Mutations on a minibinder for a DUF2442 domain-containing protein

The target is a DUF2442 domain-containing protein from Chloroflexota, and the binder is a minibinder of 64 residues.

Target sequence: MNTATELELINLKLAQAEITNAGITEDELTVHLADGRTISVPILWFPRLAYATPAERENFEIERRGIHWPDLDEDVSIRTLLLGRGLGESRESLEQWLQRRQQVKLATAPRRPNNGDDRREQRVVTR
Starting binder sequence: MDYLDDFTPAERAEYEEIKAALRRLAERYNATHPDDPAREVILEQLDKVLEWLEDFFARRRAAQ

The two are predicted to dock like this:
């Protein structure tokens, strides 16, 4: 079976598959399909998920053909899960994401007051 | 289906080593100030761990 035929079979499976539920741990991403199948993949297929805090990993939105993590700007398609190909993101893309993530963390981190006057609450700066 | 269940014990051990190395470097990166020159070294080390991970999955595909 050549690559073109393999892609045709995956496209047919995609037309029959819909993600109904998902769960994630520090070890695996698990998805449930409407046809009753369950697919579990190693978390290292998606290094952004491996870097994330538990709260970031758990904050996802299920779409018919994929899962989106808004805190991570990560999308995992059912095609990726069915093809069994891990680690699609380049090293440069991951490094750029790490830089963007750090910039966001600095912009939203609580500021320490000068002169030692500690404020117990820090409002999120909204724009 | 569960892709981790297909790992041999040796493959599972190697995968766990890669995972631990990646997480340790990510923790160091997050703890380092953006202006610290050590960040560039950590990113170089992350590149090597990601290359190792790419090779690990490539070897698994070739063996299947």
């Amino acid at each position: 079976m050549n690559t073109a035929t393999e892609l045709e079979l995956i496209n047919l499976k995609l037309a029959q598959a819909e993600i109904t539920n998902a769960g994630i741990t520090e070890d695996e991403l698990t998805v449930h399909l409407a046809d009753g199948r369950t697919i579990s993949v190693p978390i290292l297929w998606f290094p952004r998920l491996a870097y994330a805090t538990p709260a970031e990993r758990e904050n996802f939105e299920i779409e018919r053909r994929g899962i989106h993590w808004p805190d991570l700007d990560e999308d995992v398609s059912i095609r990726t899960l069915l093809l069994g190909r891990g680690l699609g993101e380049s090293r440069e893309s991951l490094e750029q994401w790490l830089q963007r993530r750090q910039q966001v963390k600095l912009a939203t981190a609580p500021r320490r007051p000068n002169n030692g006057d500690d404020r117990r609450e820090q409002r999120v700066v909204t724009r | 289906m569960d892709y981790l269940d297909d790992f041999t014990p040796a493959e599972r051990a190697e995968y766990e080593e890669i995972k631990a190395a990646l997480r340790r470097l990510a923790e160091r990166y997050n703890a380092t100030h953006p202006d610290d020159p050590a960040r560039e070294v950590i990113l170089e080390q992350l590149d090597k761990v990601l290359e190792w991970l790419e090779d690990f999955f490539a070897r698994r595909r070739a063996a299947q």

Every structure and every binding outcome described here is computed; nothing has been measured in a laboratory.

What is predicted to happen to binding of the target when the binder carries Leu53 to Ile? Binding probably improves, and by a large margin, so the mutation is carried forward. Residue 53 sits in the binder's second helix. Leu53 rests against the target's Leu44 and Leu87; Ile53 keeps only Leu44. Elsewhere, the binder's Arg39 gains a hydrogen bond to the target's Gln102, while Arg23 loses its salt bridge with the target's Glu26. The two side chains are equally greasy and equal in size, so the contacts don't explain so large a gain. The difference in shape may matter, but that is only an inference.

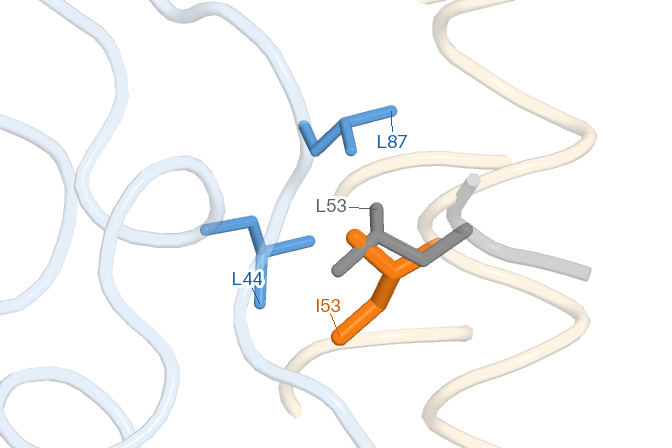
Leu53 to Ile in close-up, with the old side chain in gray, the new one in orange and the target's Leu44 and Leu87 in blue. Each close-up shows one of several predicted models, with close polar atoms joined by dashes; a bond that most other predictions lack is treated as absent in the text.

Is predicted binding better after Ile18 to Gln, Lys19 to Arg and Ile53 to Leu together, or not? Not; it's far worse, and the best design so far stands. In that design all three residues touch the target's Leu44. Ile18 and Lys19 do so from the first helix, where Lys19 also forms a salt bridge with the target's Asp27 and a hydrogen bond to the backbone of Glu26. With the three mutations, the model no longer settles on a reliable placement for the binder, so there are no new contacts to compare. Gln18 puts a polar group where a greasy one met Leu44, which may hurt, but this round can't divide the blame.

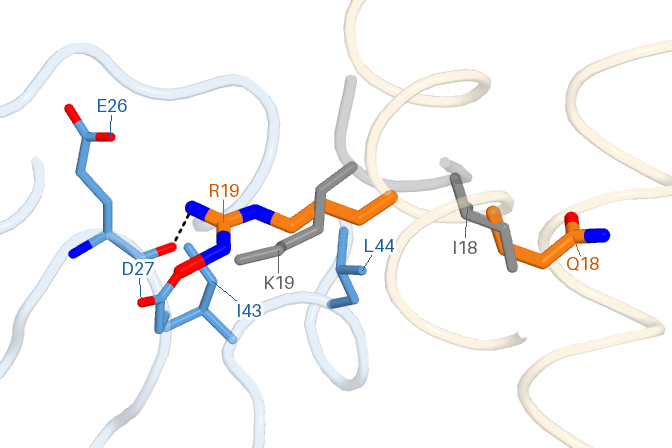
Lys19 to Arg and Ile18 to Gln in close-up, with the target's Glu26, Asp27, Ile43 and Leu44.

Tyr15 to Ser: keep or toss, going by predicted binding? Toss; binding is expected to worsen greatly. Tyr15, in the first helix, lies against the target's Pro42 and Leu44, and its side chain hydrogen-bonds to the backbone of Asp27 and Ile43. Ser15 only grazes Leu44. The binder's Phe7 moves onto Pro42, but Leu4 lets go of it. The likely reason is size: Ser is too small to replace the ring's contacts. Tyr15 stays.

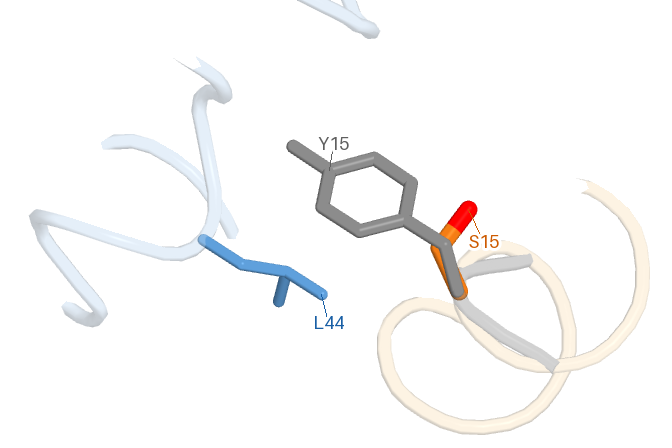
Tyr15 to Ser in close-up, with the old binder laid onto the new pose and the target's Leu44 drawn.

With respect to the target, would you kindly let me know whether the variant with Tyr15 to Leu, Ile18 to Leu and Asn30 to Arg is predicted to improve on the best design so far? No, it's a long step backward, and none of the three is kept. All three positions are in the first helix. Before the change, Tyr15 makes the contacts just described, Ile18 touches Leu44, and Asn30 lightly meets the target's Tyr51 and Arg101. Afterward the computed pose is too uncertain to read. Arg30 would bring positive charge toward the target's own Arg101, a plausible problem, but the mutations came together and can't be judged apart.

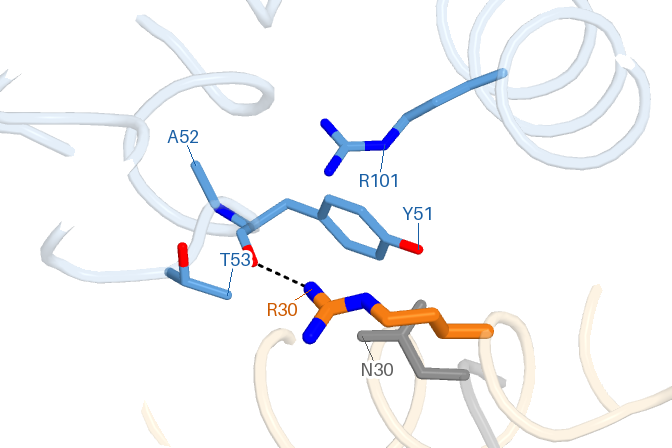
Asn30 to Arg in close-up, with the target's Tyr51, Ala52, Thr53 and Arg101.

Is the Lys19 to Arg variant worse at binding, by prediction, than the best design so far? Yes, much worse, and Lys19 stays. This time the mutation is alone. Arg19 keeps the salt bridge with the target's Asp27 and adds one with Glu26, yet it loses the hydrogen bond to Glu26's backbone and the contact with Leu44. Positive charge is evidently not the whole requirement here. Arg's bulkier end group may fit less well, though that is an inference.

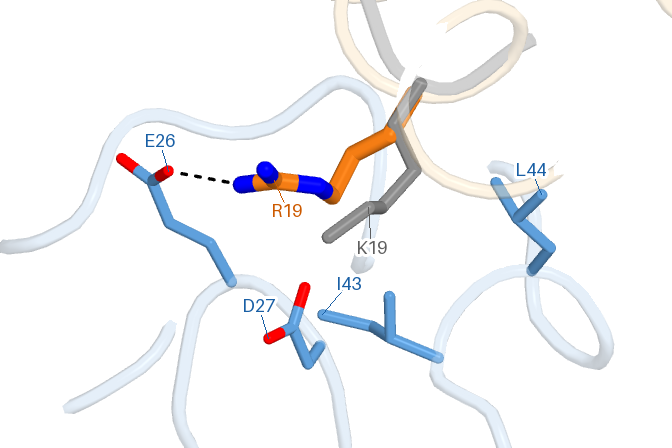
Lys19 to Arg in close-up, with the target's Glu26, Asp27, Ile43 and Leu44.

Were the binder to carry Phe7 to Gly, how would it be predicted to fare against the target, relative to the best design so far? Likely on par, so the mutation isn't carried forward. Phe7 is in the loop before the first helix and has no lasting contact with the target; neither does Gly7. Around it, the binder's Leu4 comes off the target's Pro42 while Tyr29 gains a hydrogen bond to Gln99. A side chain that does little at the interface probably costs little to remove.

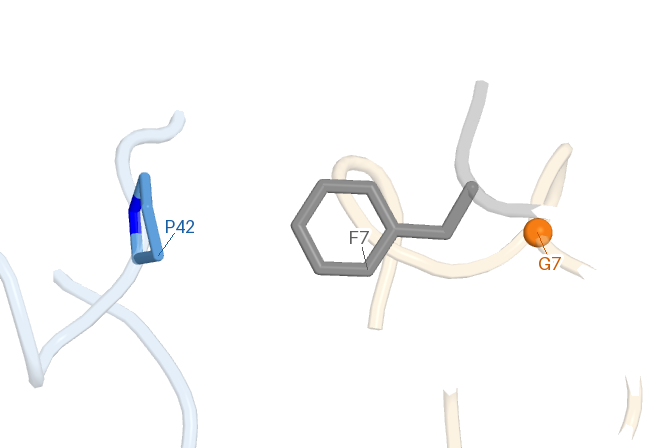
Phe7 to Gly in close-up, with the target's Pro42.

What is predicted to happen to binding when the binder carries Leu25 to Phe, Pro34 to Leu and Leu50 to Pro? Binding probably deteriorates badly, and all three are dropped. Residue 25, in the first helix, has no steady contact with the target before or after. In the loop between the helices, Pro34 touches the target's Gln102 and Leu106, while Leu34 only brushes Gln102. In the second helix, Leu50 covers the target's Pro47, Arg91 and Leu94; Pro50 keeps only Arg91. Proline also tends to disturb helices, so Leu50 to Pro is a natural suspect, but the round doesn't isolate it.

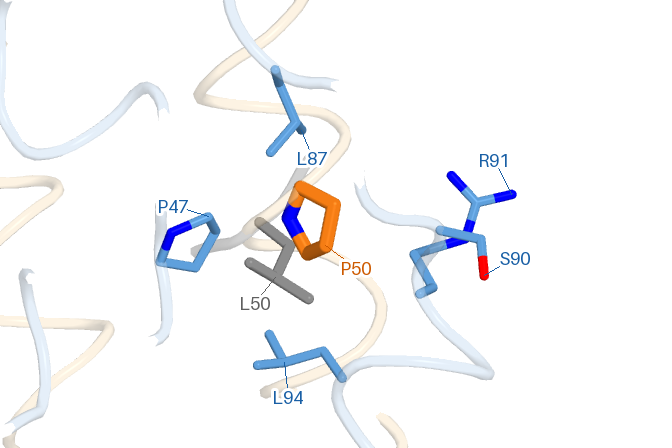
Leu50 to Pro in close-up, with the target's Pro47, Leu87, Ser90, Arg91 and Leu94.

Is predicted binding better after Asp2 to Glu, Tyr15 to Phe and Leu46 to Phe, or not? Not; it's worse, and the best design so far is unchanged. Residue 2, in the opening loop, has no steady target contact either way. Phe15 still lies on the target's Pro42 and Leu44 but has no hydroxyl, so the hydrogen bonds to the backbone of Asp27 and Ile43 vanish. In the second helix, Phe46 reaches Tyr51, Leu94 and Leu98, where Leu46 only skims Leu98. Extra greasy contact there evidently doesn't rescue the combination. The lost hydrogen bonds may be what hurts, though three mutations changed at once.

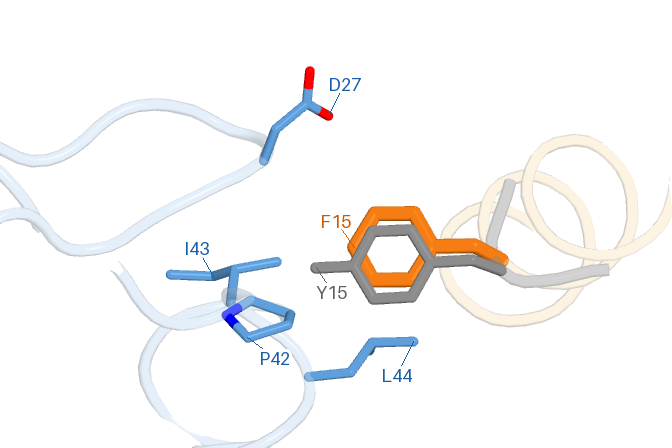
Tyr15 to Phe in close-up, with the target's Asp27, Pro42, Ile43 and Leu44.

Tyr15 to Asn: keep or toss, on predicted binding? Toss; binding is expected to worsen. Asn15 is polar, but it makes neither of Tyr15's hydrogen bonds and has only faint contact with the target's Pro42 and Leu44. The binder's Arg12 also loses its salt bridge with Asp27, while Phe7 gains contact with Pro42. Asn is probably too small, and lacks the ring, to do Tyr15's work.

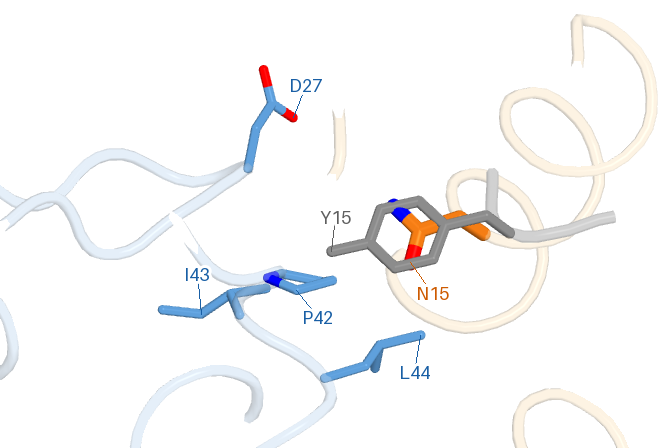
Tyr15 to Asn in close-up, with the target's Asp27, Pro42, Ile43 and Leu44.

With respect to the target, would you kindly say whether the variant with Leu43 to Thr and Glu54 to Asp is predicted to improve on the best design so far? Yes, an improvement, and both mutations are carried forward. Both lie in the second helix. Leu43 sits against the target's Glu95; Thr43 touches Arg91 instead. Asp54 keeps the salt bridge that Glu54 makes with Arg85. Nearby, the binder's Tyr29 gains hydrogen bonds to Glu95 and Gln99. A small polar residue may suit this charged patch better than a greasy one, but the pair was tried together.

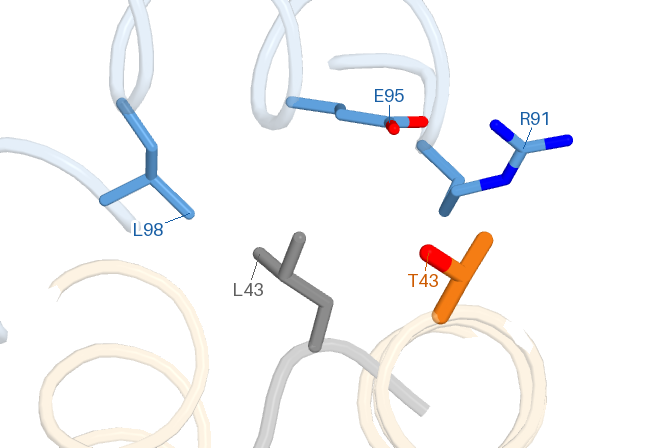
Leu43 to Thr in close-up, with the target's Arg91, Glu95 and Leu98.

Is the variant with Tyr3 to Leu and Arg23 to Asn worse at binding, by prediction, than the best design so far? No, they're comparable, so neither mutation is kept. Tyr3, in the opening loop, covers the target's Ser40, Val41 and Pro42; Leu3 barely meets Ser40. In the first helix, Arg23 hydrogen-bonds to the backbone of Ala50 and Tyr51 but sits close to Arg57, which is also positive. Asn23 gives up those bonds and that crowding alike. New contacts by the binder's Glu27 with Tyr51 and Phe57 with Arg85 may offset the losses.

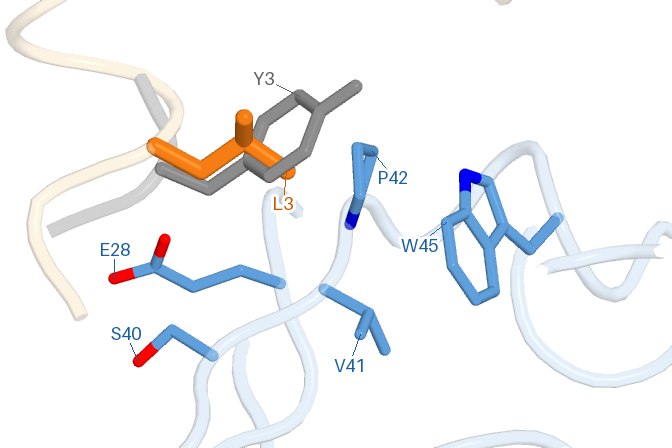
Tyr3 to Leu in close-up, with the target's Glu28, Ser40, Val41, Pro42 and Trp45.

Were the binder to carry Tyr15 to Glu, how would it be predicted to fare against the best design so far? Likely worse, so Tyr15 remains. Glu15 only grazes the target's Asp27, Pro42 and Leu44, and both hydrogen bonds are gone. The binder's Tyr3 picks up Trp45 and Phe57 picks up Arg85, without making up the loss. A negative side chain beside Asp27, which is negative too, is probably unwelcome.

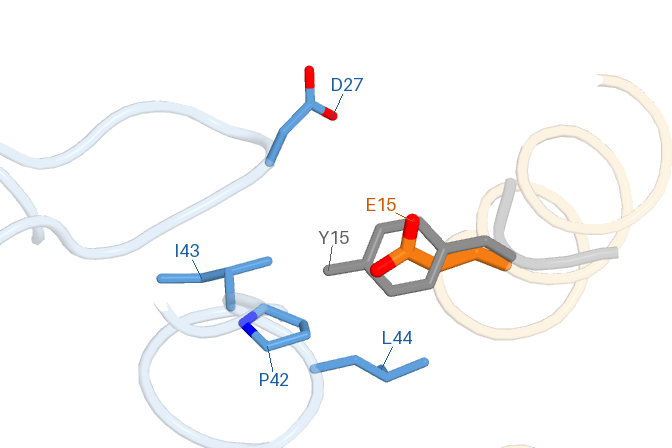
Tyr15 to Glu in close-up, with the target's Asp27, Pro42, Ile43 and Leu44.

What is predicted to happen to binding when the binder carries Ile53 to Leu, alone? Binding probably deteriorates, and greatly, so Ile53 stays. Leu53 still touches the target's Leu44, and contacts even appear elsewhere: Leu4 on Pro42, Tyr15 to the backbone of Leu44, Phe57 on Arg85. The contacts therefore don't explain the drop. It does agree with the gain predicted for the reverse change.

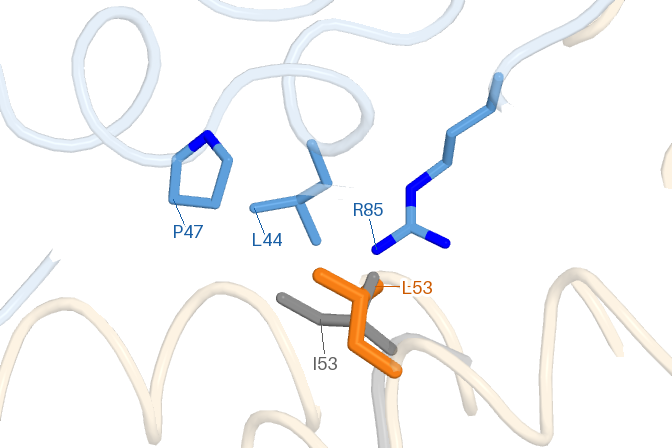
Ile53 to Leu in close-up, with the target's Leu44, Pro47 and Arg85.

Is predicted binding better after Met1 to Asn, Asn30 to Glu and Asp54 to Ser, or not? Better, yes, and all three are carried forward. At the start of the chain, Asn1 lightly touches the target's Thr38 and Ser40, where Met1 had no steady contact. In the first helix, Glu30 keeps Asn30's hydrogen bond to Tyr51, adds salt bridges with Arg101 and Lys105, and rests on Leu98. In the second helix, Ser54 gives up Asp54's salt bridge with Arg85 and just grazes Leu87. Glu30's negative charge facing two positive residues is the likeliest help, though the three weren't separated.

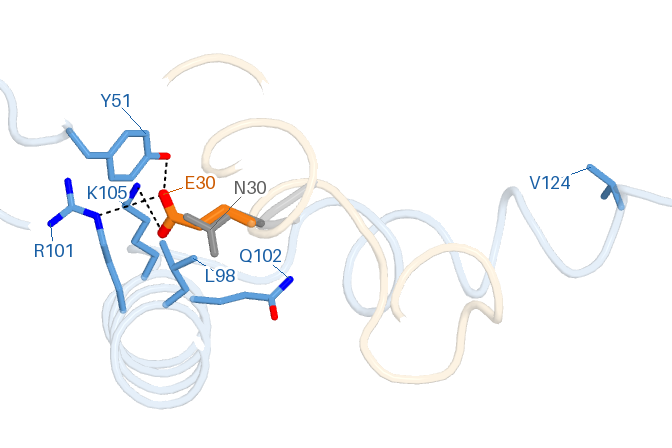
Asn30 to Glu in close-up, with the target's Tyr51, Leu98, Arg101, Gln102, Lys105 and Val124.

Tyr15 to Leu, Thr43 to Gln and Ser54 to Glu: keep or toss, on predicted binding? Toss; binding is expected to worsen. Leu15 barely touches the target's Leu44 and makes no hydrogen bonds. Gln43 rests on Glu95 but loses Thr43's hydrogen bond to it and its contact with Arg91. Glu54 regains a salt bridge with Arg85, which isn't enough to save the trio. Losing Tyr15's polar contacts is a reasonable suspect, not a proven one.

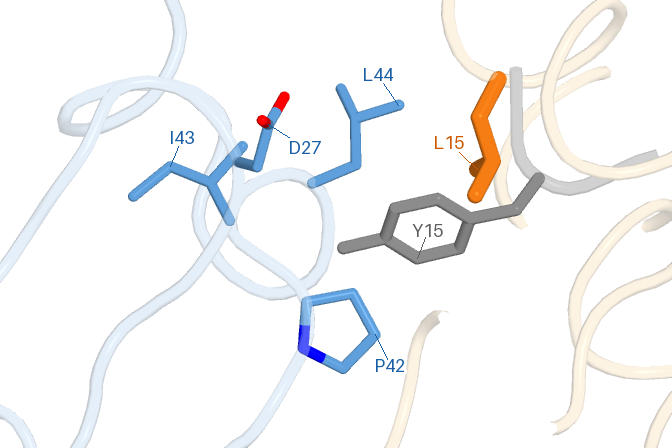
Tyr15 to Leu in close-up, with the target's Asp27, Pro42, Ile43 and Leu44.

With respect to the target, would you kindly let me know whether the Ile53 to Thr variant is predicted to improve on the best design so far? No, it's roughly equal, so Ile53 is kept. Thr53 touches the same Leu44 and Leu87 as Ile53. The binder's Arg23 gains a salt bridge with Glu26, and Glu27 loses Tyr51. Ile and Thr both branch right next to the backbone, unlike Leu, so that shared shape may matter more here than greasiness.

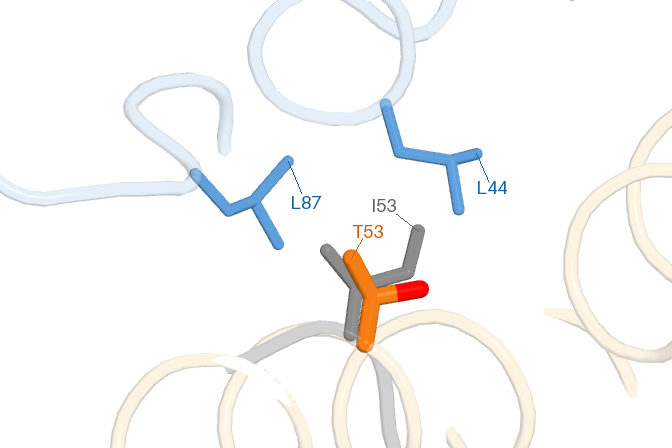
Ile53 to Thr in close-up, with the target's Leu44 and Leu87.

The best design overall is the one carrying Met1 to Asn, Asn30 to Glu, Leu43 to Thr, Leu53 to Ile and Glu54 to Ser. It is predicted to bind far better than the starting design.

Final binder sequence: NDYLDDFTPAERAEYEEIKAALRRLAERYEATHPDDPAREVITEQLDKVLEWISDFFARRRAAQ

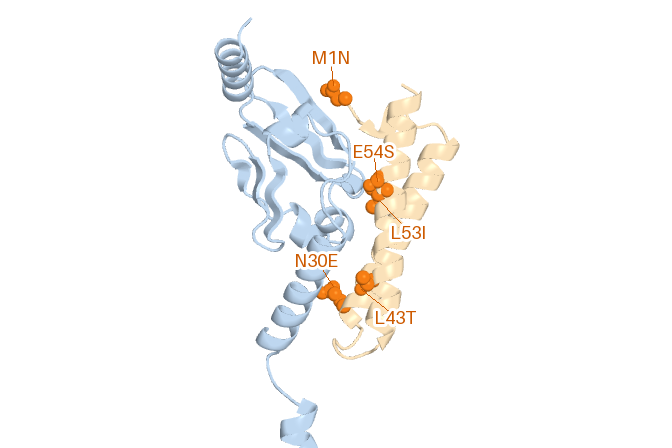
The whole final complex, with the target in pale blue, the binder in pale orange and the side chains that differ from the start as orange spheres.

What does this target want from a binder? The predictions favor a first helix that meets the target's Pro42 and Leu44 with greasy surface while also reaching nearby backbone. Tyr15 does both jobs. Ser, Asn and Glu each fare worse there alone, and Leu and Phe fare worse in combinations, so keep a ring that can also hydrogen-bond. Keep Lys at 19, beside Asp27 and Glu26; even Arg is predicted to be much worse.

Farther along that helix, position 30 faces Arg101 and Lys105. A negative side chain suits it, and a positive one is best avoided, although both were tried only alongside other mutations.

On the second helix, the predictions favor Ile or Thr over Leu at 53, against Leu44 and Leu87. Thr looks suitable at 43, near Arg91 and Glu95, with the doubt that comes from paired changes. Leu50 covers Arg91 and Leu94, and proline there is a risk. A salt bridge from position 54 to Arg85 seems dispensable, since the best design lacks it. Phe7 also appears free to change, and Tyr3 and Arg23 could be replaced together without a predicted loss.

Finally, count contacts with caution: several variants gain some and are still predicted to bind worse.